Side-chain replacements in a minibinder against a winged helix protein

The target is a winged helix DNA-binding protein from Candidatus Naiadarchaeales.

Target sequence: MPAKSEKSELEALFFRDKPARLLVHIKKEHRSYASVLSRQINATYAHTKEILDRMHSLGLVTFSKTGRTKYVTLTPVGKDLAEHFEALIFKRMGSK

Starting binder sequence: MSEEEREREAEIRRLRGLIRLYRAFIRFLENMADAVESPEDKEFIERHIRSLKRAIRRLEEQLEEAERQ

A model of the two together, with the target as the first chain:
Amino acid sequence: MPAKSEKSELEALFFRDKPARLLVHIKKEHRSYASVLSRQINATYAHTKEILDRMHSLGLVTFSKTGRTKYVTLTPVGKDLAEHFEALIFKRMGSK
Amino acid sequence: MSEEEREREAEIRRLRGLIRLYRAFIRFLENMADAVESPEDKEFIERHIRSLKRAIRRLEEQLEEAERQ
């Protein structure tokens, strides 16, 4: 079993397809919901929520409520990171 | 213990996690830049690496401020 490191865990979180796609989708939607995001990244609601909670703990997203609805929005740091992912990973892969 | 101490410790953990994430992303991009042949693609990637390094410096300053207590 490989030795666990904090760097390894963060790499696994963000350099797998679904977390990177999640961050980019939140950027594109202005604000979004976990149920919509889970469909967009083809993941379960539970898995999507798990990813969102990690992003929140790192200060990449915030949660807000309007009435009964809970929205996800990017913080300034989250937006900066999403722009890097979009430009470097998804636009290059999509344009080739 | 105190609410302020808990908040400071949470902020320190957040900043350390974020710095590690940015460093991991830079390492990923450095490997990508080594693999591409196009000088234009290398320069494009390098510009993003420089931007991330500037962000890390700002985060490190915030971390130092938080740790000075």

All structures and outcomes here are computed predictions, untested by experiment.

The starting binder serves as the template until a variant improves on it. The first variant changes leucine 21 to phenylalanine and histidine 48 to threonine. In helix 1, Leu21 rests against target Phe14 and Leu81; in helix 2, His48 hydrogen-bonds to target His84 and touches Leu88. The variant is predicted to bind worse, and has no reliable placement on the target. A ring may crowd position 21, or threonine may be too short to reach target His84.

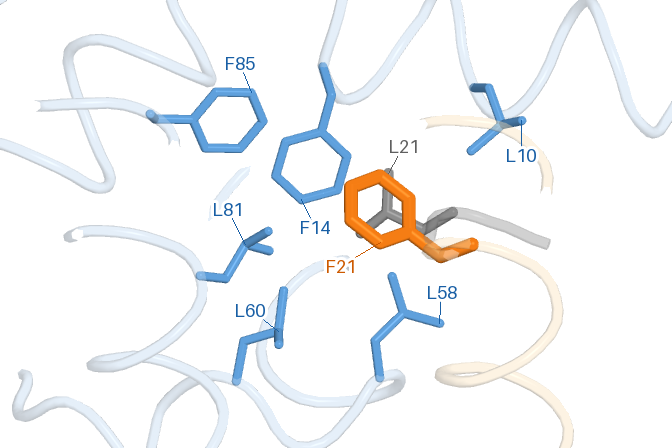
Leucine 21 to phenylalanine near target Phe14 and Leu81, with the old side chain gray, the new one orange and target residues blue. Dashes in these pictures mark polar contacts in a single prediction; only those that persist from model to model count as bonds in the text.

Leucine 21 to glutamate is next paired with phenylalanine 28 to tyrosine, whose original ring meets target Phe15. Predicted binding is worse, and the binder's position is uncertain. Burying a charge against target Phe14 and Leu81 would be costly, though the tyrosine may also contribute.

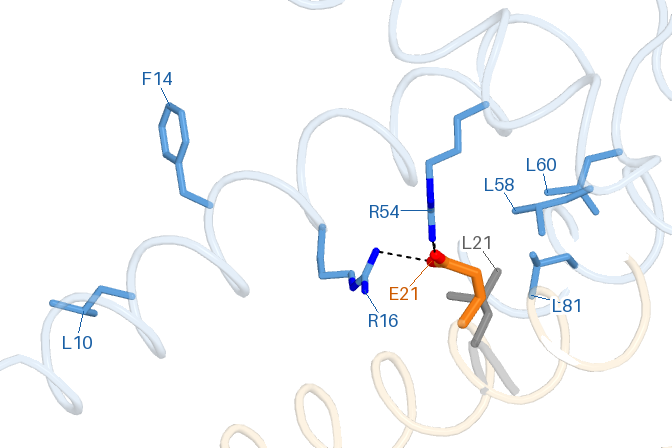
Leucine 21 to glutamate near target Phe14, Leu58 and Leu81.

Another variant changes arginine 14 to glutamine and methionine 32 to glutamate, both in helix 1. Arg14 touches target Leu58, while Met32 has no lasting contact. This variant is predicted to bind better and becomes the template. Gln14 lies against target Ser57 and Leu58, hydrogen-bonding to the Ser57 backbone, and binder Leu18 gains target Leu58 and Leu60. Glu32 touches target Leu10 but approaches the like-charged Glu9. Closer packing around Leu18 may explain the gain.

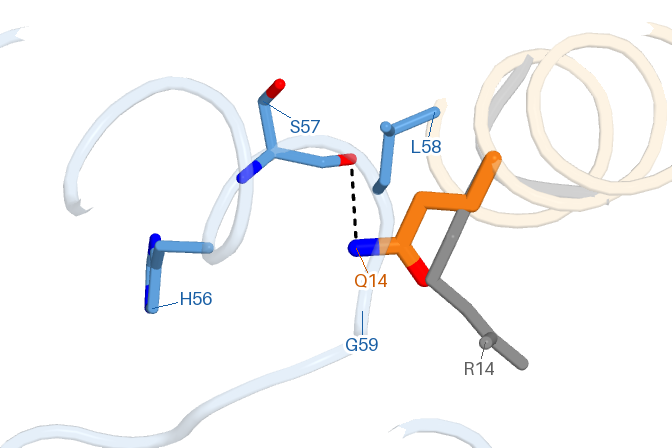
Arginine 14 to glutamine, superimposed beside target Ser57 and Leu58.

Three replacements follow: phenylalanine 25 to leucine, phenylalanine 44 to histidine and leucine 59 to phenylalanine. Phe25 contacts target Leu81, His84, Phe85 and Leu88; Phe44 meets target Ala87 and Lys91; Leu59 has no steady partner. The combination is predicted to bind far better, and all three enter the template. Leu25 sits against target Phe15 and Phe85, His44 retains Lys91, and Phe59 reaches Val77. Binder Leu18 loses target Leu58, while Tyr22 loses target Val77 and its hydrogen bond to Asp80. A smaller central side chain and a larger outer one may seat the helices better, but their effects cannot be separated.

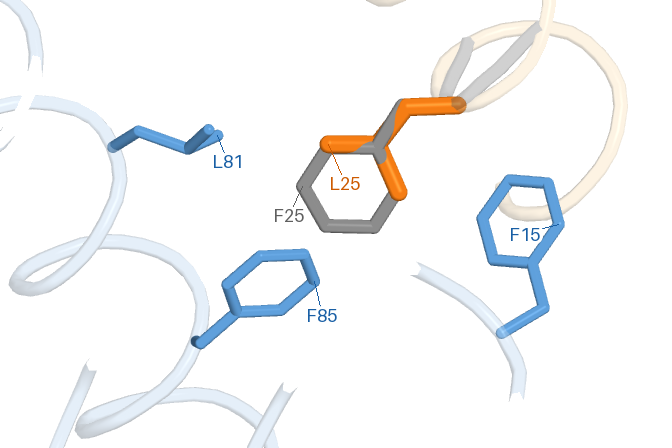
Phenylalanine 25 to leucine, superimposed near target Phe15, Leu81 and Phe85.

Glutamate 9 to leucine accompanies leucine 52 to phenylalanine. Binder Glu9 has no regular target contact, and Leu52 touches target His84. The pair is predicted to bind better and is carried forward. Leu9 also lacks a partner, whereas Phe52 spans target Leu81 and His84. The ring's wider coverage is the likelier cause, although an indirect effect of Leu9 remains possible.

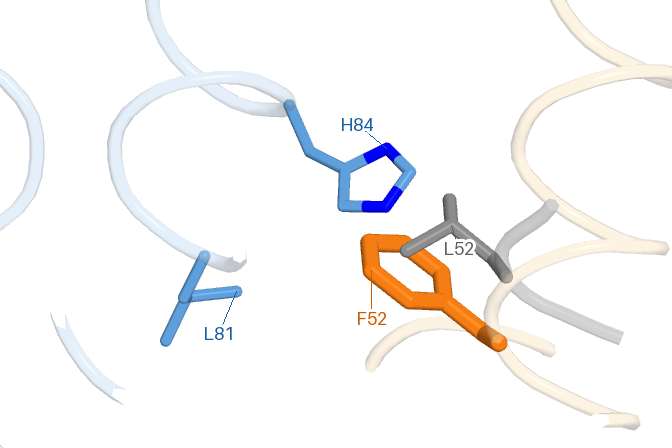
Leucine 52 to phenylalanine beside target Leu81 and His84.

The next variant changes glutamine 14 to valine and tyrosine 22 to phenylalanine. In the template, these positions touch target Leu58 and Leu81, respectively. Far worse binding is predicted. The binder shifts, with Val14 only grazing Leu58 and Phe22 still on Leu81. Short, branched valine may lack the necessary reach, or the tyrosine hydroxyl may matter in a way the contacts do not reveal.

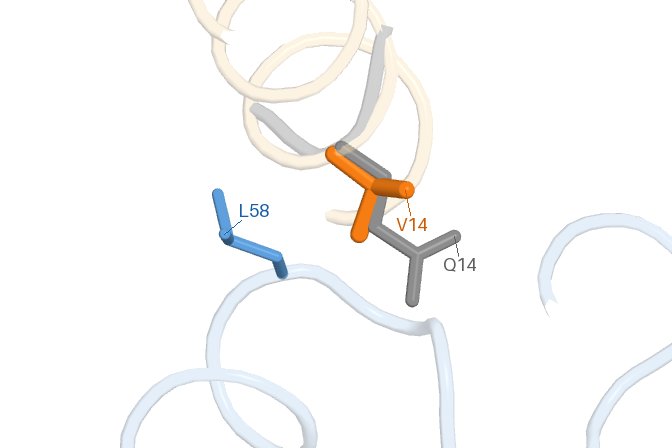
Glutamine 14 to valine, superimposed beside target Leu58.

Tyrosine 22 to isoleucine is combined with leucine 29 to tyrosine, altering the helix 1 contacts with target Leu81 and Leu88. The result is predicted to bind far worse, without a dependable binding position. Isoleucine may cover too little of Leu81, while tyrosine may be too bulky beside Leu88.

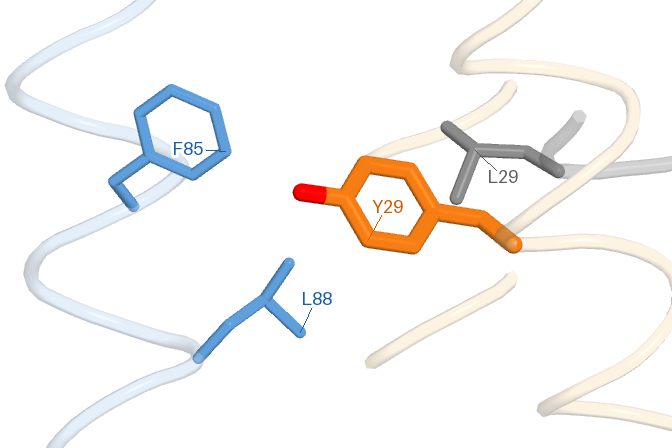
Leucine 29 to tyrosine near target Phe85 and Leu88.

Phenylalanine 28 to tyrosine returns, now with serine 51 to valine. In this template Phe28 has no persistent contact, and Ser51, in helix 2, brushes target His84. Predicted binding is far worse. Yet Tyr28 meets target Phe15 and Val51 presses against His84, so the contacts do not explain the loss. Added bulk at either site could disturb the neighboring fit.

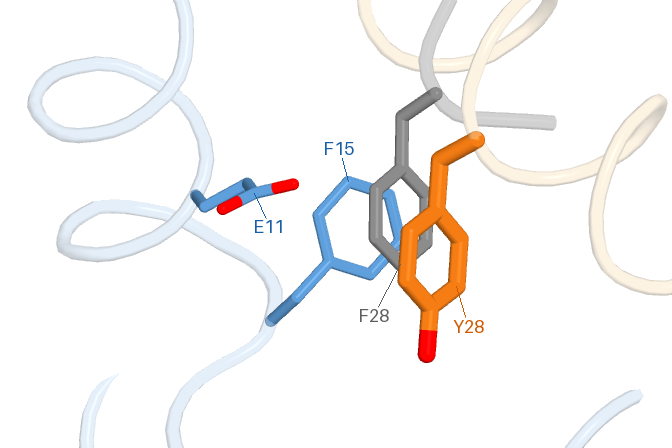
Phenylalanine 28 to tyrosine near target Glu11 and Phe15.

Aspartate 34 to alanine and aspartate 41 to asparagine remove two negative charges, neither in steady contact with the target. The variant is predicted to bind about as well, and the template stays. The new residues also lack partners, suggesting that these charges matter little.

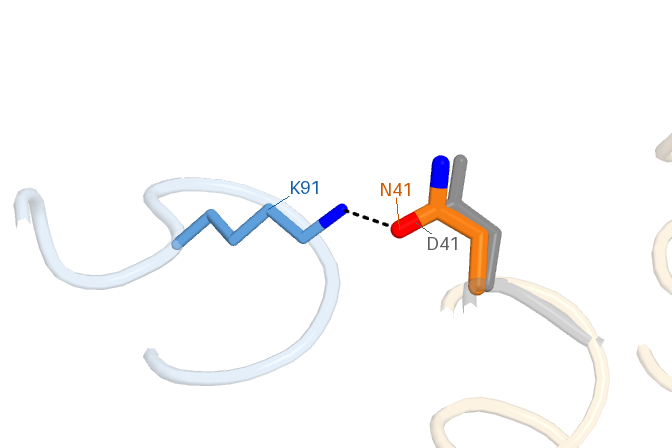
Aspartate 41 to asparagine near target Lys91.

Glycine 17 to alanine comes with histidine 48 to alanine and phenylalanine 52 to valine. Gly17 skims target Leu58, while His48 and Phe52 both contact target His84, the former through a hydrogen bond. This variant is predicted to bind far worse and cannot be placed reliably. Shortening both helix 2 residues probably strips support from His84, although the methyl added at 17 could also interfere.

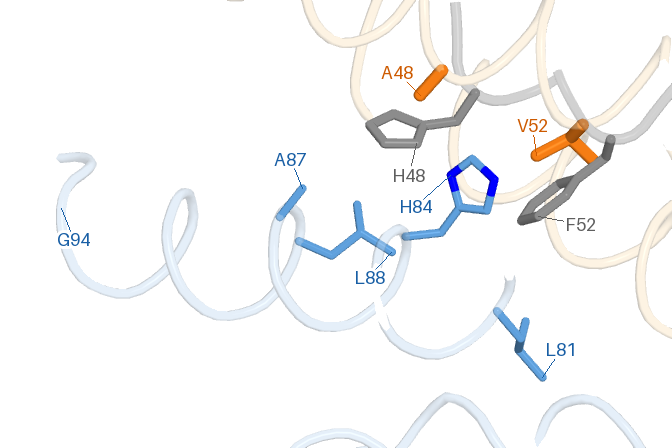
Histidine 48 to alanine and phenylalanine 52 to valine near target Leu81, His84 and Leu88.

Leucine 25 to phenylalanine is tried with phenylalanine 28 to arginine. Leu25 lies against target Phe15 and Phe85, and Phe28 has no fixed partner. The prediction is for far worse binding, with no trustworthy arrangement of the complex. Earlier templates accommodated Phe25, but it may be too large alongside the rings since added at 52 and 59. Arginine also brings a charge near a hydrophobic surface.

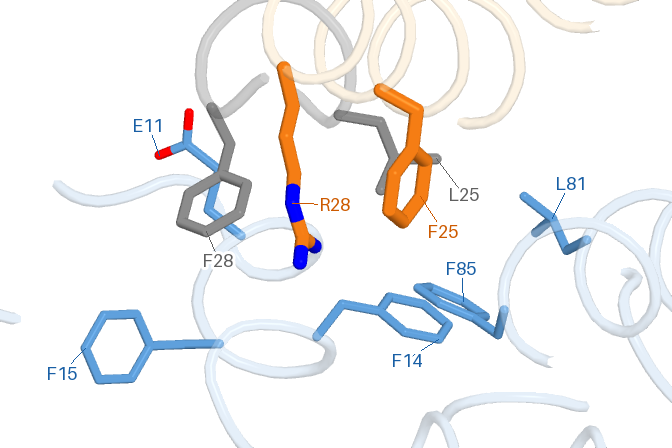
Leucine 25 to phenylalanine and phenylalanine 28 to arginine near target Glu11, Phe15 and Phe85.

Leucine 18 to glycine and phenylalanine 59 to methionine alter two residues that share target Val77, with Leu18 also touching Leu60. Together they are predicted to bind far worse, leaving the binder's location unresolved. Glycine removes a hydrophobic side chain and tends to destabilize helices, and flexible methionine may substitute poorly for the ring.

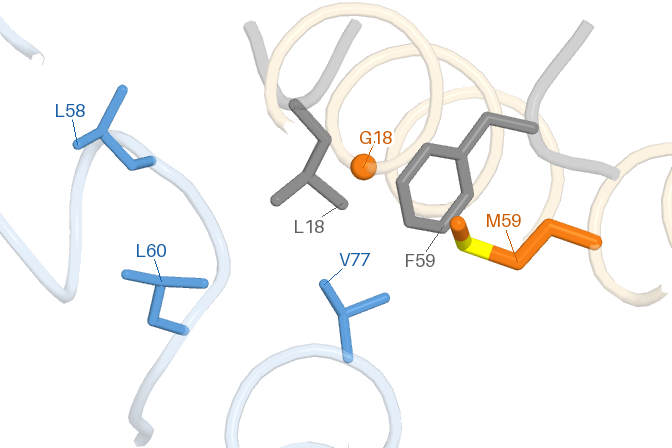
Leucine 18 to glycine and phenylalanine 59 to methionine near target Leu58, Leu60 and Val77.

A further variant changes leucine 21 to glutamine, leucine 25 to phenylalanine and phenylalanine 52 to leucine. The original residues meet target Phe14, Phe15 with Phe85, and Leu81 with His84, respectively. It is predicted to bind far worse, and no convincing placement emerges. Phe25 and Leu52 coexisted in the starting design, so suspicion falls on polar Gln21, though the reversions may also undo earlier gains.

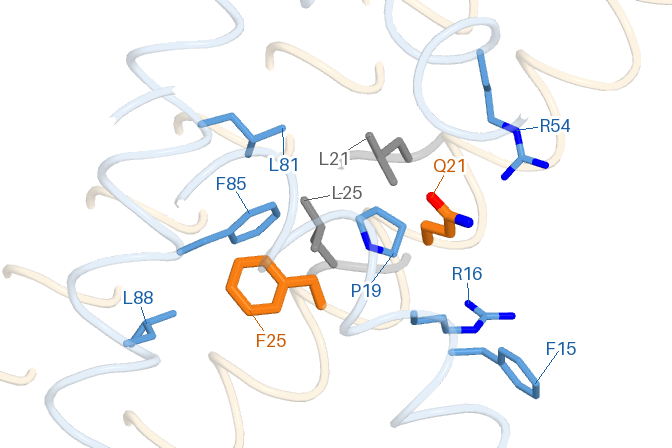
Leucine 25 to phenylalanine and leucine 21 to glutamine near target Phe15, Leu81 and Phe85.

Arginine 27, serine 51 and glutamate 64 are each changed to alanine. Arg27 only brushes target Lys7, Ser51 does the same with target His84, and Glu64 has no stable contact. Predicted binding is essentially unchanged, and the template is retained. Ala51 still grazes His84, while the other alanines have no steady partners. Binder Phe28 gains target Leu13 and Phe14 as Leu21 loses Phe14. The three original side chains appear dispensable.

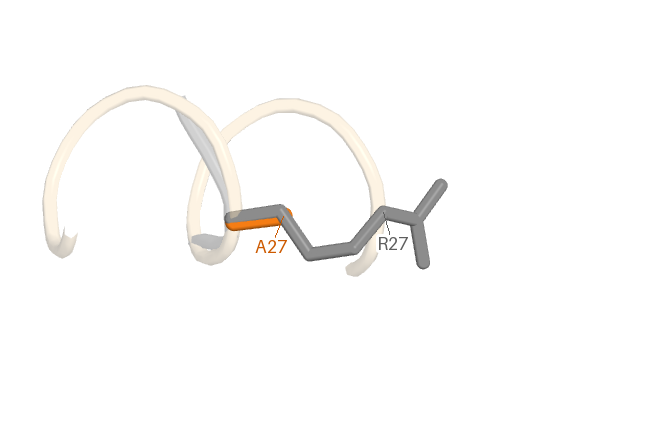
Arginine 27 to alanine, superimposed with no target residue close enough to draw.

Leucine 21 to glutamine reappears with leucine 29 to isoleucine and serine 51 to aspartate. The leucines contact target Phe14 and Leu88, and the serine lightly touches target His84. Binding is predicted to be far worse, with the binder's orientation in doubt. Polar groups at 21 and 51 may be costly to bury, and isoleucine branches closer to the backbone than leucine, which could spoil the fit at 29.

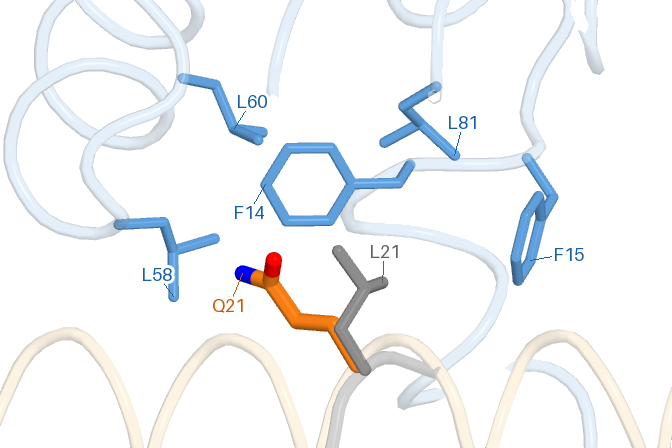
Leucine 21 to glutamine, superimposed near target Phe14, Leu58 and Leu81.

Glutamate 11 to lysine is paired with glutamine 14 to arginine. Binder Glu11 has no consistent partner, and Gln14 rests on target Leu58. The variant is predicted to bind about equally well and is not adopted. Lys11 forms no lasting contact, Arg14 lies along target Ser57 and Leu58, and binder Leu18 loses target Leu60. Either long polar side chain seems to serve at 14, which cautions against crediting glutamine alone for the earlier gain.

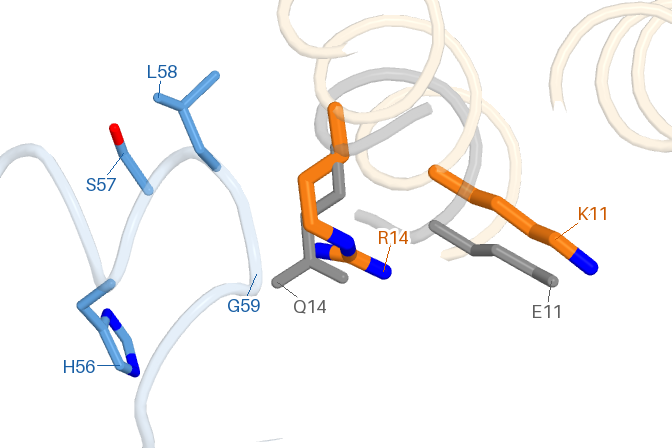
Glutamine 14 to arginine and glutamate 11 to lysine, with target Ser57 and Leu58.

Arginine 13 to lysine, phenylalanine 28 to glycine and asparagine 31 to aspartate alter three helix 1 residues without steady target contacts. Little change in binding is predicted, so the template stands. Only Gly28 touches the target, faintly, at Phe15. The ring at 28 thus seems unnecessary, even though variants with tyrosine or arginine there fared poorly.

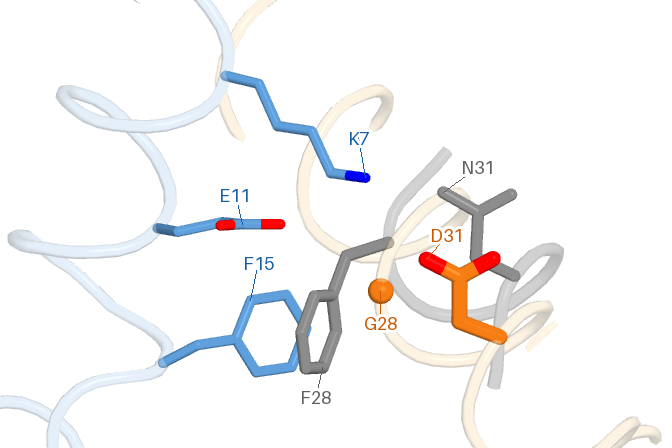
Phenylalanine 28 to glycine and asparagine 31 to aspartate near target Lys7, Glu11 and Phe15.

The best design is the template from the fifth variant, carrying Leu9, Gln14, Leu25, Glu32, His44, Phe52 and Phe59. It is predicted to bind far better than the start, with a confidently modelled interface.

Final binder sequence: MSEEERERLAEIRQLRGLIRLYRALIRFLENEADAVESPEDKEHIERHIRSFKRAIRRFEEQLEEAERQ

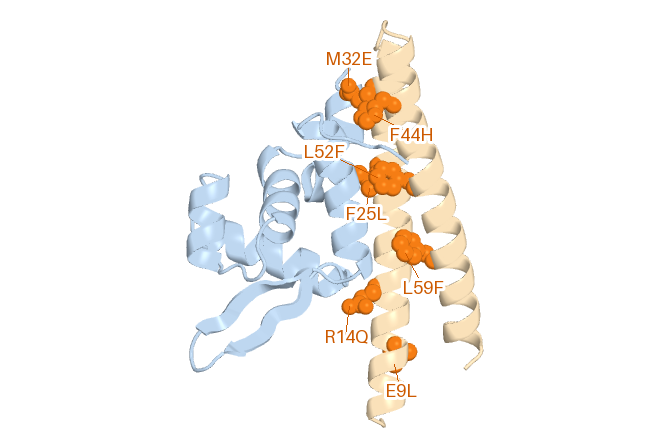
The final complex, with the target pale blue, the binder pale orange and side chains that differ from the start as orange spheres.

The predictions favor a closely fitted, largely hydrophobic face against the target's helices, although no replacement was tested alone. In binder helix 1, they favor leucines at 18 for target Leu60 and Val77, at 21 for Phe14, at 25 for Phe15 and Phe85, and at 29 for Leu88. Tyr22 covers target Leu81, and glutamine or arginine at 14 reaches target Leu58. In helix 2, they favor phenylalanines at 52 for target Leu81 and His84 and at 59 for Val77, with His48 hydrogen-bonding to target His84 and His44 to the Ala87 backbone.

The predictions weigh against polar or aromatic residues at 21, restoring the ring at 25, tyrosine or arginine at 28, and shortening the side chains at 14, 18, 22, 48 or 52. Position 51 is best kept small and uncharged, while binder positions 11, 13, 27, 31, 34, 41 and 64 appear tolerant of change.